Fitting a small helical binder to a lipocalin-like protein

How does a binder grip a surface where greasy side chains lie among charged ones, mostly on loops? Covering nonpolar groups is usually rewarding, but pulling water away from the charges next to them has a cost. That is the problem posed by this site on a lipocalin-like protein from Umezawaea. All structures and binding effects described here are computed, and none is measured.

Here is the target: MSADLVGRWSIEYGYHSAMEDEELVLRADGTGWCEWSRPGLTEFTAFDWEPTRPGAVRVTPTRAARSESEELVELAVPDPVEVDYTVVEETRPLYPGMEVLALRLPLPFAVFPNESYGLSRRETPDGDRPHISWLDDEL

And here is our starting binder, 66 residues long: MTAEERLKRAERAIEKRFNPEELKVFRAVSDGLRAFGKATGSEEKFMQAVEVFVFFAKKLDRAKNQ

Here is the predicted structure of the unmutated complex.
């Protein structure tokens, strides 16, 4: 596994409004997800990932879902892709003096495939769950 | 699902995830949301306000797990 990809990466570190976010989570066990959200809408793609060569990764989606007003709909699972990626340290425009490690990983099924995602956490603890599973409506 | 039903679901999830001092604040916001819904008379505006509230509750819950 490429250790430089492991972590939680978020678009919120400098490029978009507080009213939406997209996160890429890549776990050391080769699983992960891409999740976009705004008030009342969440789109989620779970995947497996595997480095193939330096600077490239194969991403194999395993599940896709959308939650609109907490009503879950399963979506068609996207095709696997192999993409080039970069990880560089960047100063964010909206936060002068803040440097973050930034990932460019252009997943075609992401809402923001051409943006960079800032590292928010290197390890993803057990309690770190997707937003799509946050509300419990099983009562 | 109505905005009131959505707000009640969010309140149950918040009750499970936040401490008593935080819950005091969340309850005050919930009261304000219901007052807003009544004053506007618009289910659409009430739902939008509830959805914003839920979105930020999720973000606050995420932040404390870091």
């Amino acid at each position: 596994m490429s250790a430089d990809l492991v972590g939680r990466w978020s678009i919120e570190y400098g490029y978009h409004s507080a009213m939406e976010d997209e996160e890429l989570v890549l776990r050391a066990d080769g699983t992960g997800w891409c999740e976009w959200s705004r008030p009342g809408l969440t789109e989620f793609t779970a995947f497996d990932w595997e480095p193939t060569r330096p600077g490239a990764v194969r991403v194999t989606p395993t599940r896709a879902a959308r939650s609109e007003s907490e009503e879950l709909v399963e979506l068609a699972v996207p095709d696997p892709v192999e993409v080039d990626y970069t990880v560089v340290e960047e100063t964010r425009p909206l936060y002068p003096g803040m440097e973050v490690l930034a990932l460019r990983l252009p997943l075609p099924f992401a809402v923001f495939p051409n943006e960079s995602y800032g590292l928010s956490r290197r390890e993803t603890p057990d309690g770190d769950r997707p937003h799509i599973s946050w509300l419990d409506d099983e009562l | 699902m109505t905005a009131e039903e959505r707000l009640k679901r969010a309140e149950r999830a918040i009750e499970k995830r936040f401490n008593p001092e935080e819950l005091k604040v969340f309850r005050a916001v919930s009261d304000g949301l219901r007052a807003f819904g009544k004053a506007t008379g618009s289910e659409e505006k009430f739902m939008q306000a509830v959805e914003v509230f839920v979105f930020f509750a999720k973000k606050l819950d995420r932040a404390k797990n870091q």

The binder meets the target with its first and third helices. At each step, a script makes one or two changes to the best design so far, which we call the incumbent. The changed residues always belong to the binder.

We begin with arginine 9 to tryptophan and phenylalanine 55 to isoleucine. Arg9, on the first helix, only grazes target Leu135, while Phe55, on the third, lies against target Met19, Glu20, Ser37, Arg38 and Pro39. The pair is predicted to bind far worse and is dropped. The variant cannot be placed reliably on the target. Isoleucine probably cannot cover the surface that a flat ring does, though the tryptophan may share the blame.

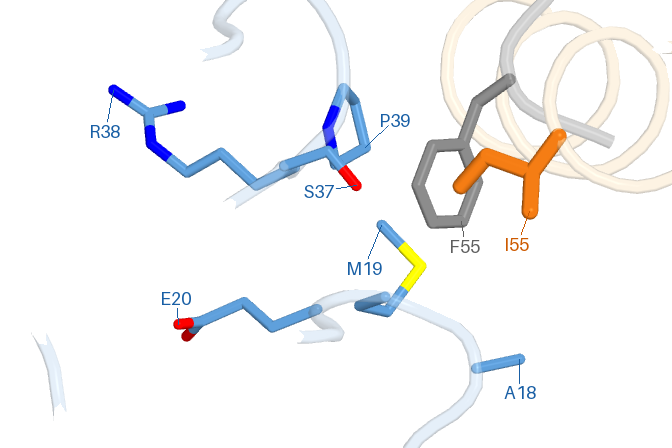
Phenylalanine 55 to isoleucine, with the old side chain in gray, the new in orange, and target residues including Met19, Arg38 and Pro39 in blue. Here and below, any dashes link polar atoms that lie close in one sampled model; the discussion ignores those that don't recur across predictions.

Next comes lysine 58 to glutamine, on the third helix. The lysine forms a salt bridge with target Glu70 and rests against target His131 and Trp134. The variant ranks about the same, so the incumbent stays. Glutamine still touches both rings and hydrogen bonds to the histidine's side chain and backbone. Those bonds, along with new salt bridges elsewhere, may offset the lost charge pair.

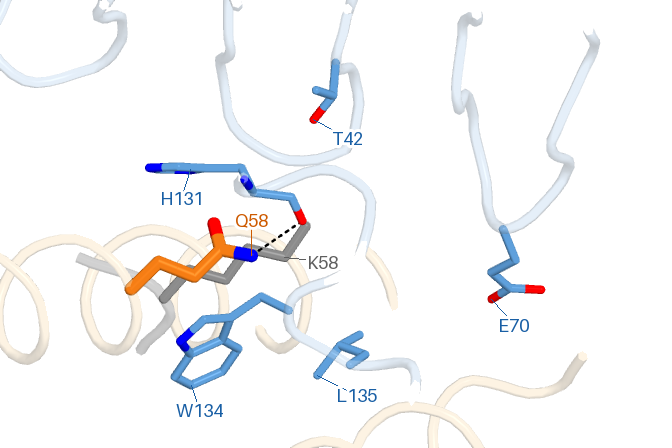
Lysine 58 to glutamine, near target Glu70, His131 and Trp134.

Now we take phenylalanine 55 to leucine, with alanine 57 to glutamine. The ring covers the target patch around Met19 and Pro39, and the alanine just brushes target Trp134. This comes out far behind in the prediction, with no dependable arrangement of the complex. Leucine is greasy too, so hydrophobicity alone may not suffice at 55, but we cannot separate its effect from the glutamine's.

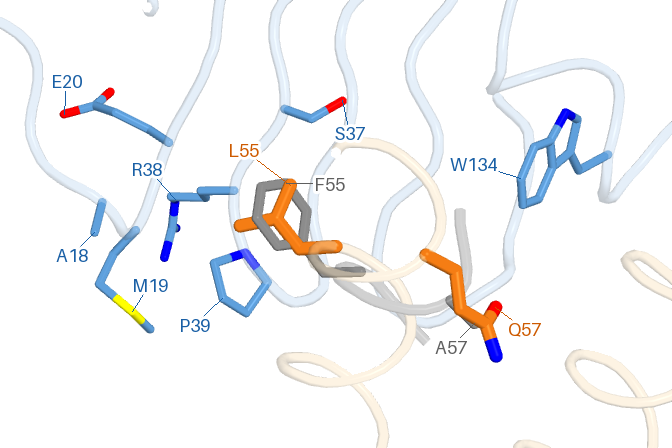
Phenylalanine 55 to leucine and alanine 57 to glutamine, with target Met19, Pro39 and Trp134.

The following step is alanine 57 to valine, alone, at the fringe of target Trp134. It is computed to be neutral and is not kept. Valine makes fuller contact with the indole ring, so there seems to be room here, but little reward for filling it.

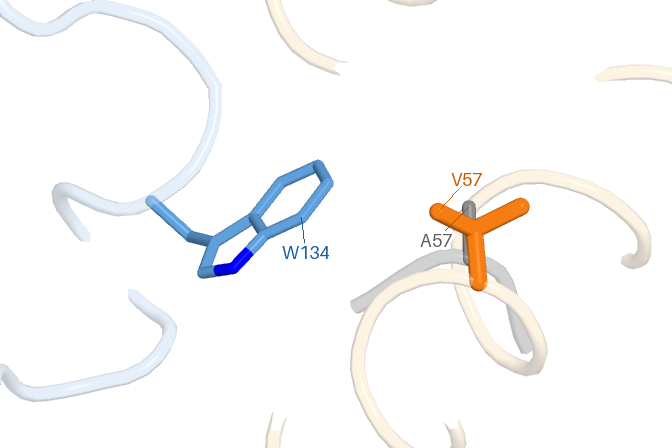
Alanine 57 to valine, beside target Trp134.

On the first helix, we try alanine 13 to phenylalanine and arginine 17 to isoleucine. Both old residues touch target Trp134, and the arginine also hydrogen bonds to its backbone. The result is level by the score, and the incumbent stands. Both replacements contact the tryptophan, and Phe13 reaches target Leu135 and Glu138 as well. Added packing may simply balance the lost hydrogen bond.

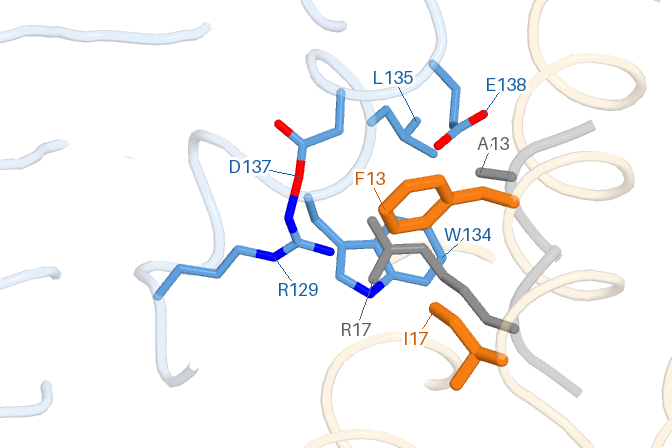
Alanine 13 to phenylalanine and arginine 17 to isoleucine, with target Trp134, Leu135 and Glu138.

Back on the third helix come valine 52 to histidine and lysine 59 to glutamate. The valine sits against target Met19 and Pro39, and the lysine pairs with target Glu12. The combination is computed to be unfavorable, and its position on the target is uncertain. Either change could be responsible: one puts a polar ring on a greasy patch, and the other points an acid at an acid.

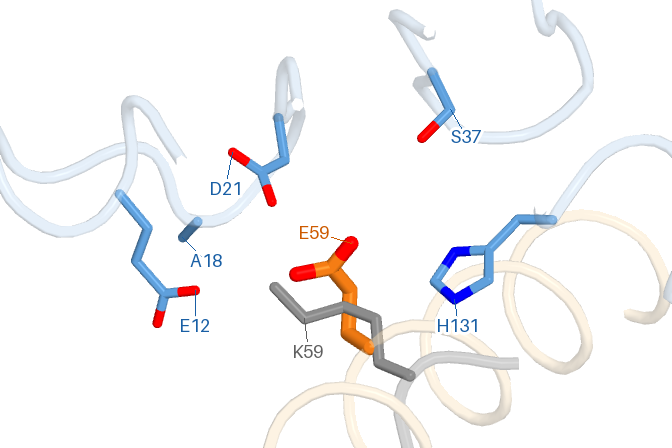
Lysine 59 to glutamate, near target Glu12 and Asp21.

Consider arginine 17 to tyrosine with glutamate 51 to proline. Arg17 holds the backbone of target Trp134. Glu51, on the third helix, lies over target Pro39 and Gly40 and hydrogen bonds to target Ser69. The variant ranks worse and gives no trustworthy contacts to read. Proline lacks the backbone hydrogen that a helix uses, making it a natural suspect, although the tyrosine is not tested alone.

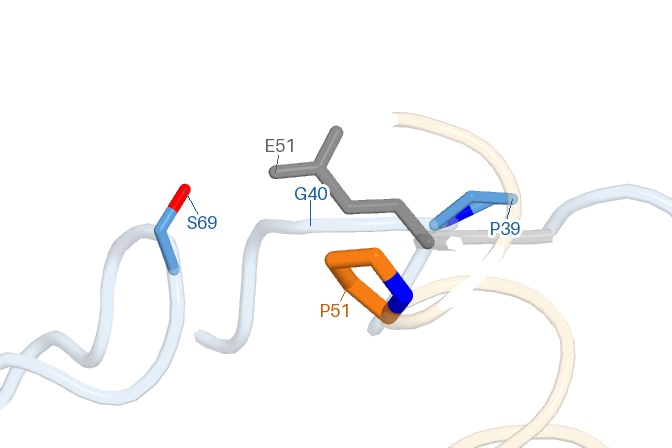
Glutamate 51 to proline, overlaid on the earlier design's pose, with target Pro39, Gly40 and Ser69.

Then we change arginine 12 to tryptophan, at a first-helix position with no lasting target contact. The prediction is essentially unchanged, and we keep the arginine. The tryptophan finds no steady partner either, which probably explains why so drastic a swap matters so little.

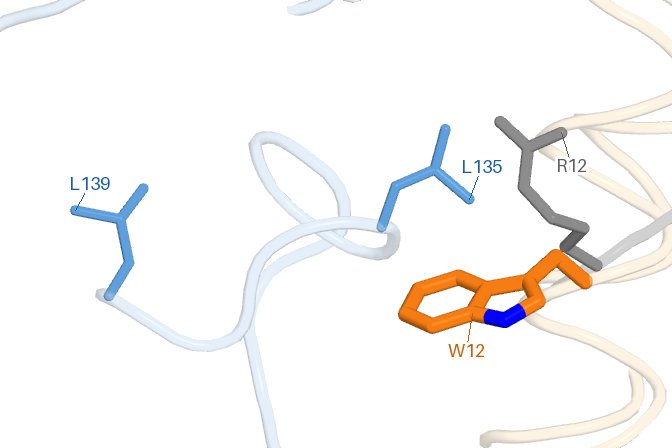
Arginine 12 to tryptophan, with target Leu135 and Leu139.

Next is glutamate 51 to phenylalanine, replacing the acid that covers target Pro39 and Gly40 and bonds to target Ser69. It ties with the incumbent and is set aside. The ring lies against all three and target Glu70, while binder Arg9 and Lys16 gain salt bridges to target Asp136 and Asp137. These gains may make up for the missing hydrogen bond.

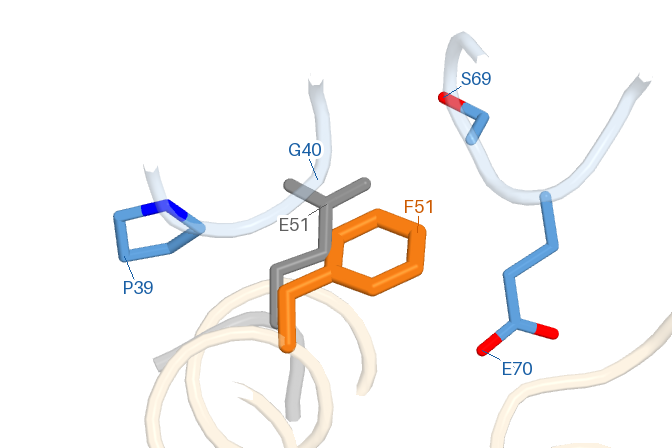
Glutamate 51 to phenylalanine, with target Pro39, Gly40, Ser69 and Glu70.

This step combines glutamate 51 to leucine with aspartate 61 to alanine, both on the third helix. The glutamate bonds to target Ser69, and the aspartate both touches and hydrogen bonds to target Trp134. The pair is inferior by the score, with no convincing placement. Since position 51 has just tolerated a nonpolar ring, losing Asp61 is the likelier cause, though that remains an inference.

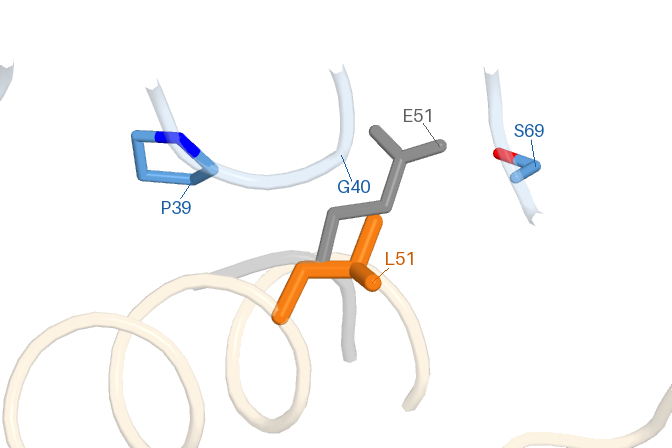
Glutamate 51 to leucine, beside target Pro39, Gly40 and Ser69.

Now we try arginine 6 to lysine and phenylalanine 56 to tryptophan. Arg6, on the first helix, bonds to the backbone of target Ser69 and pairs with target Glu70, while Phe56, on the third, touches target Met19. Predicted binding is about the same, and neither change is kept. Lys6 shifts to target Leu135, Trp56 shifts to target Ala18, and binder Lys59 gains a salt bridge to target Asp21. The original contacts at 6 and 56 thus look replaceable.

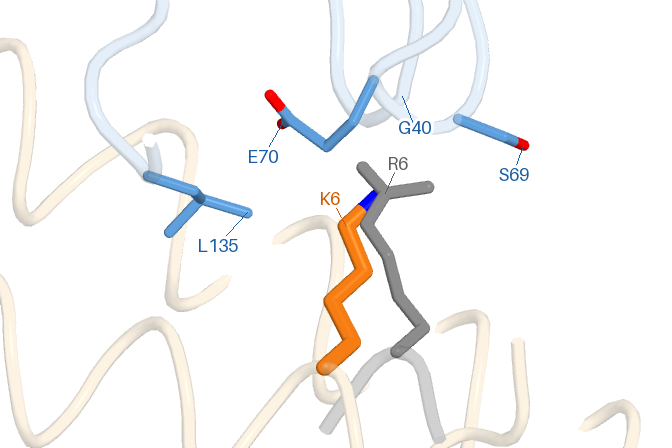
Arginine 6 to lysine, with target Ser69, Glu70 and Leu135.

We move to arginine 6 to glutamate with phenylalanine 55 to lysine. The arginine pairs with target Glu70, and the ring spans the target patch between Met19 and Pro39. The variant ranks far worse, and no reliable complex emerges. An acid facing Glu70 and a buried charge at 55 could both be costly. Notice that each large loss so far removes Phe55, though always alongside another change.

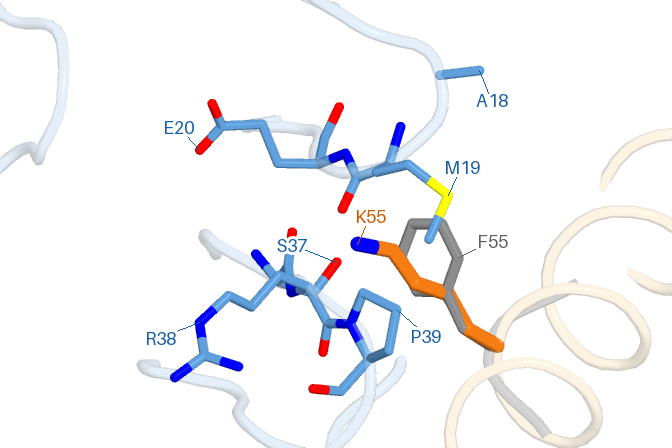
Phenylalanine 55 to lysine, overlaid on the earlier design's pose, with target Met19, Arg38 and Pro39.

Next come glutamate 51 to aspartate and phenylalanine 53 to tyrosine. Glu51 contacts target Pro39, Gly40 and Ser69, whereas Phe53, on the same helix, has no steady target partner. The pair comes out ahead in the prediction and becomes the incumbent. Asp51 keeps the hydrogen bond to the serine and now also nestles against it, while Tyr53 stays off the interface. Binder Arg9 and Ala13 gain contact with target Leu135, and binder Val52 leaves target Met19. The shorter acid may allow a closer fit, but this step cannot divide the credit.

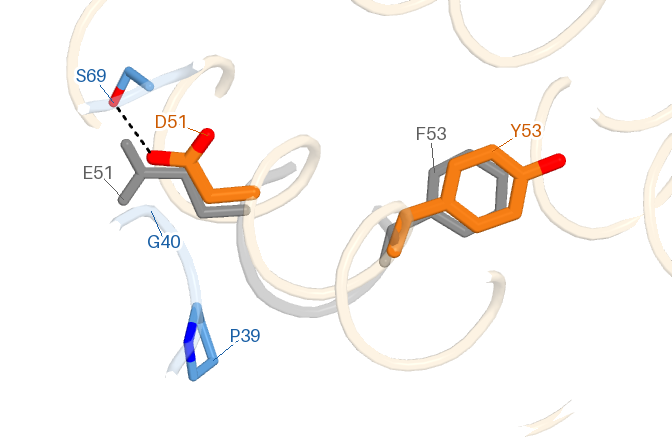
Glutamate 51 to aspartate and phenylalanine 53 to tyrosine, with target Pro39, Gly40 and Ser69.

From that design we take arginine 6 to leucine. In this incumbent, the arginine touches and hydrogen bonds to target Ser69 but no longer pairs with target Glu70. The variant is predicted to bind far better, and we carry it forward. Leucine lies against both residues, and binder Met1 settles onto target Glu70 and Glu71. Even polar residues have carbon surfaces, and a compact nonpolar side chain may cover them without the cost of stripping water from its own charge.

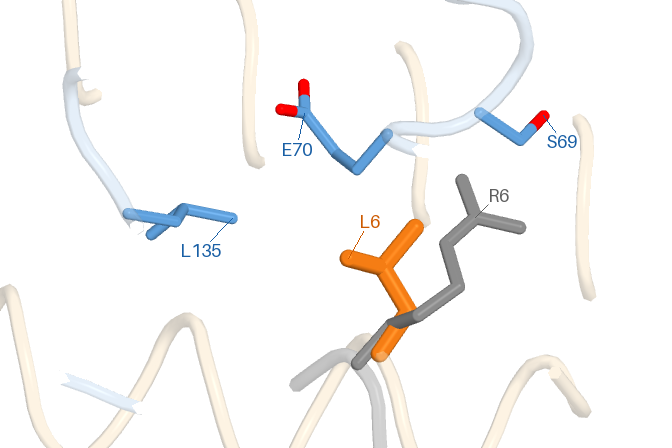
Arginine 6 to leucine, with target Ser69, Glu70 and Leu135.

With Leu6 in place, we try aspartate 51 to glutamate and phenylalanine 56 to leucine. The aspartate rests on target Pro39, Gly40 and Ser69, and the ring on target Met19. This is computed to be unfavorable and is dropped. Glu51 still hydrogen bonds to the serine, but it no longer presses against it, and neither do binder Leu6 and Met47. Leu56 has no lasting contact. Loosening at either spot could explain the loss.

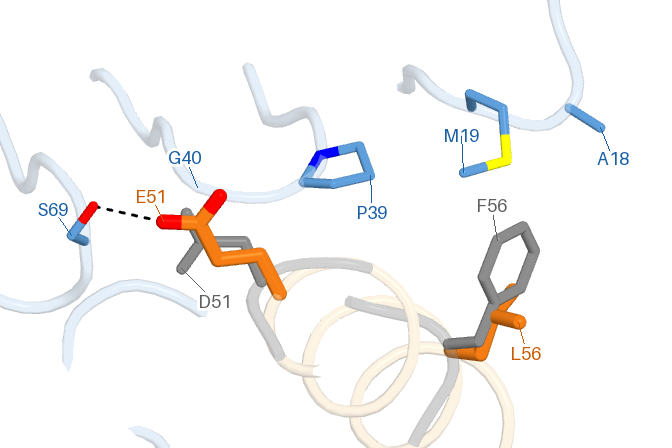
Aspartate 51 to glutamate and phenylalanine 56 to leucine, with target Met19, Pro39 and Ser69.

Then comes lysine 58 to asparagine. The lysine pairs with target Glu70, bonds to the backbone of target His131, and lies along that residue and target Trp134. The variant ranks worse. Asparagine touches both rings and bonds to the histidine's side chain, but loses the salt bridge and the backbone bond. Glutamine, neutral in an earlier background, also lacks the charge yet reaches that backbone, so length may matter more than charge.

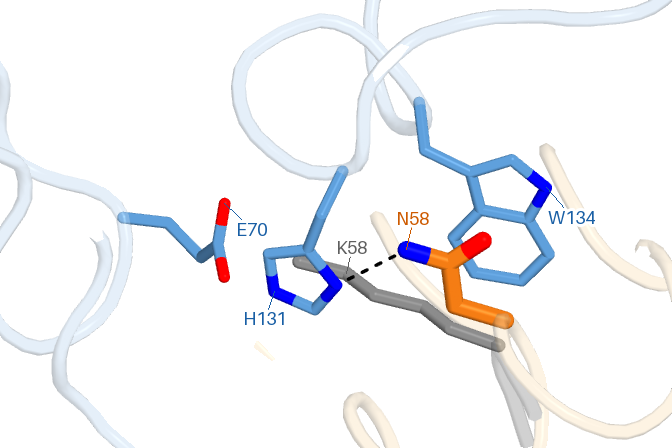
Lysine 58 to asparagine, near target Glu70, His131 and Trp134.

Now we make phenylalanine 56 to leucine by itself, removing the ring that touches target Met19. It is level by the score, and the incumbent stays. Leucine only skims the methionine, so that contact seems to contribute little. This points to glutamate 51 as the likely cause of the loss two steps ago, and supports aspartate there.

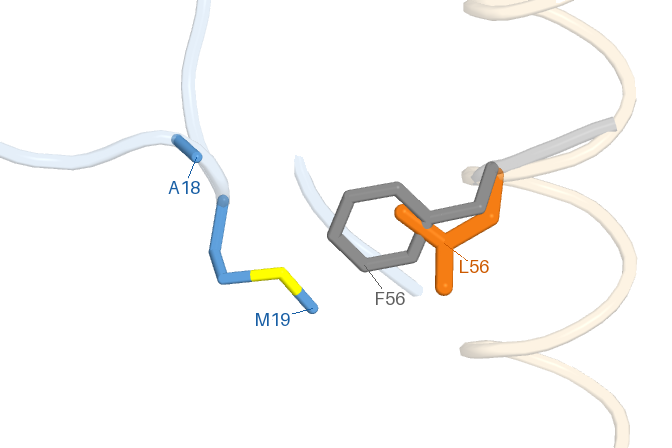
Phenylalanine 56 to leucine, beside target Ala18 and Met19.

Next is alanine 13 to histidine, where the methyl group meets target Trp134. The change is computed to be neutral and is not adopted. Histidine touches the tryptophan, bonds to its backbone and reaches target Leu135, while binder Arg17 loses its own hold on the tryptophan. One residue appears to take over another's job.

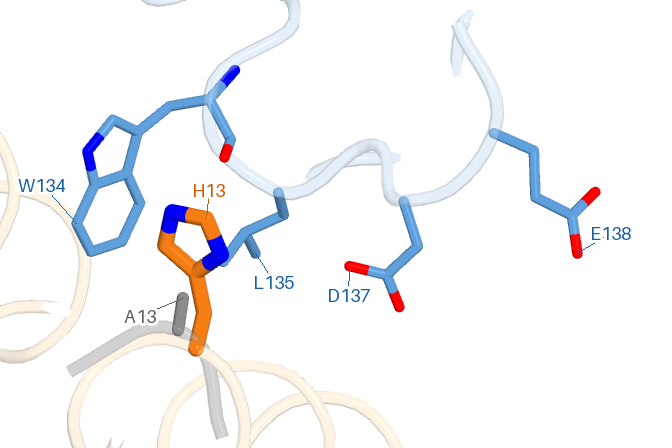
Alanine 13 to histidine, with target Trp134 and Leu135.

We also try arginine 9 to phenylalanine with alanine 13 to methionine. The old residues rest on target Leu135 and Trp134, respectively. The pair comes out behind in the prediction. Phe9 touches both of those and target Glu70, and Met13 stays on the tryptophan. However, binder Arg17 loses its backbone hydrogen bond, and binder Met47 leaves target Ser69. The new side chains may disturb the fit, but the contacts do not clearly explain the result.

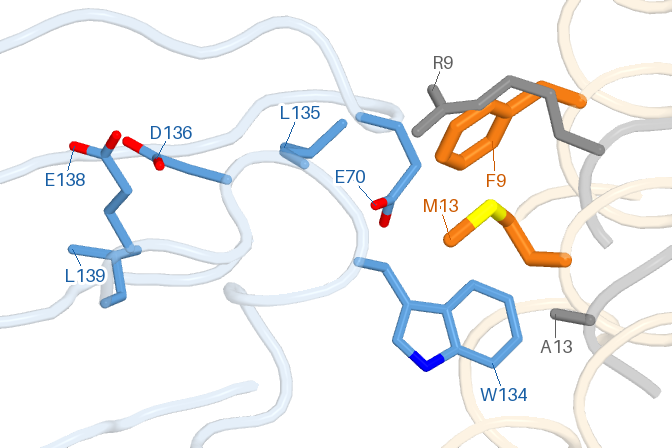
Arginine 9 to phenylalanine and alanine 13 to methionine, with target Glu70, Trp134 and Leu135.

The best design overall therefore carries arginine 6 to leucine, glutamate 51 to aspartate and phenylalanine 53 to tyrosine. It ranks far better than the start, and its interface is predicted with confidence.

Here is its sequence: MTAEELLKRAERAIEKRFNPEELKVFRAVSDGLRAFGKATGSEEKFMQAVDVYVFFAKKLDRAKNQ

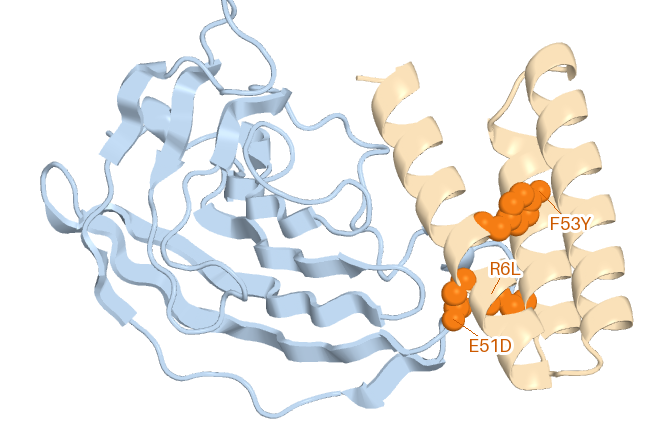
The whole final complex, with the target in pale blue, the binder in pale orange, and side chains that differ from the start as orange spheres.

So what does this target want from a binder? The predictions favor a close fit around target Ser69, with nonpolar leucine at binder position 6 and a short, hydrogen-bonding aspartate at 51. They favor keeping the flat ring of binder Phe55 over the target patch around Met19 and Pro39, and a long polar side chain at 58 that reaches the backbone of target His131. They also lean toward keeping binder Val52 on target Pro39, binder Lys59 opposite target Glu12, and binder Asp61 on target Trp134. The evidence for those three, as for Phe55, comes only from paired changes.

The predictions argue against aliphatic or charged replacements at 55, a shortened side chain at 58 and, more tentatively, proline within the third helix or acids facing the target's acids. Extra bulk at binder positions 9, 13 and 57 brings no predicted gain in the variants tried. Around target Trp134, the predictions favor preserving the existing fit over adding more contact.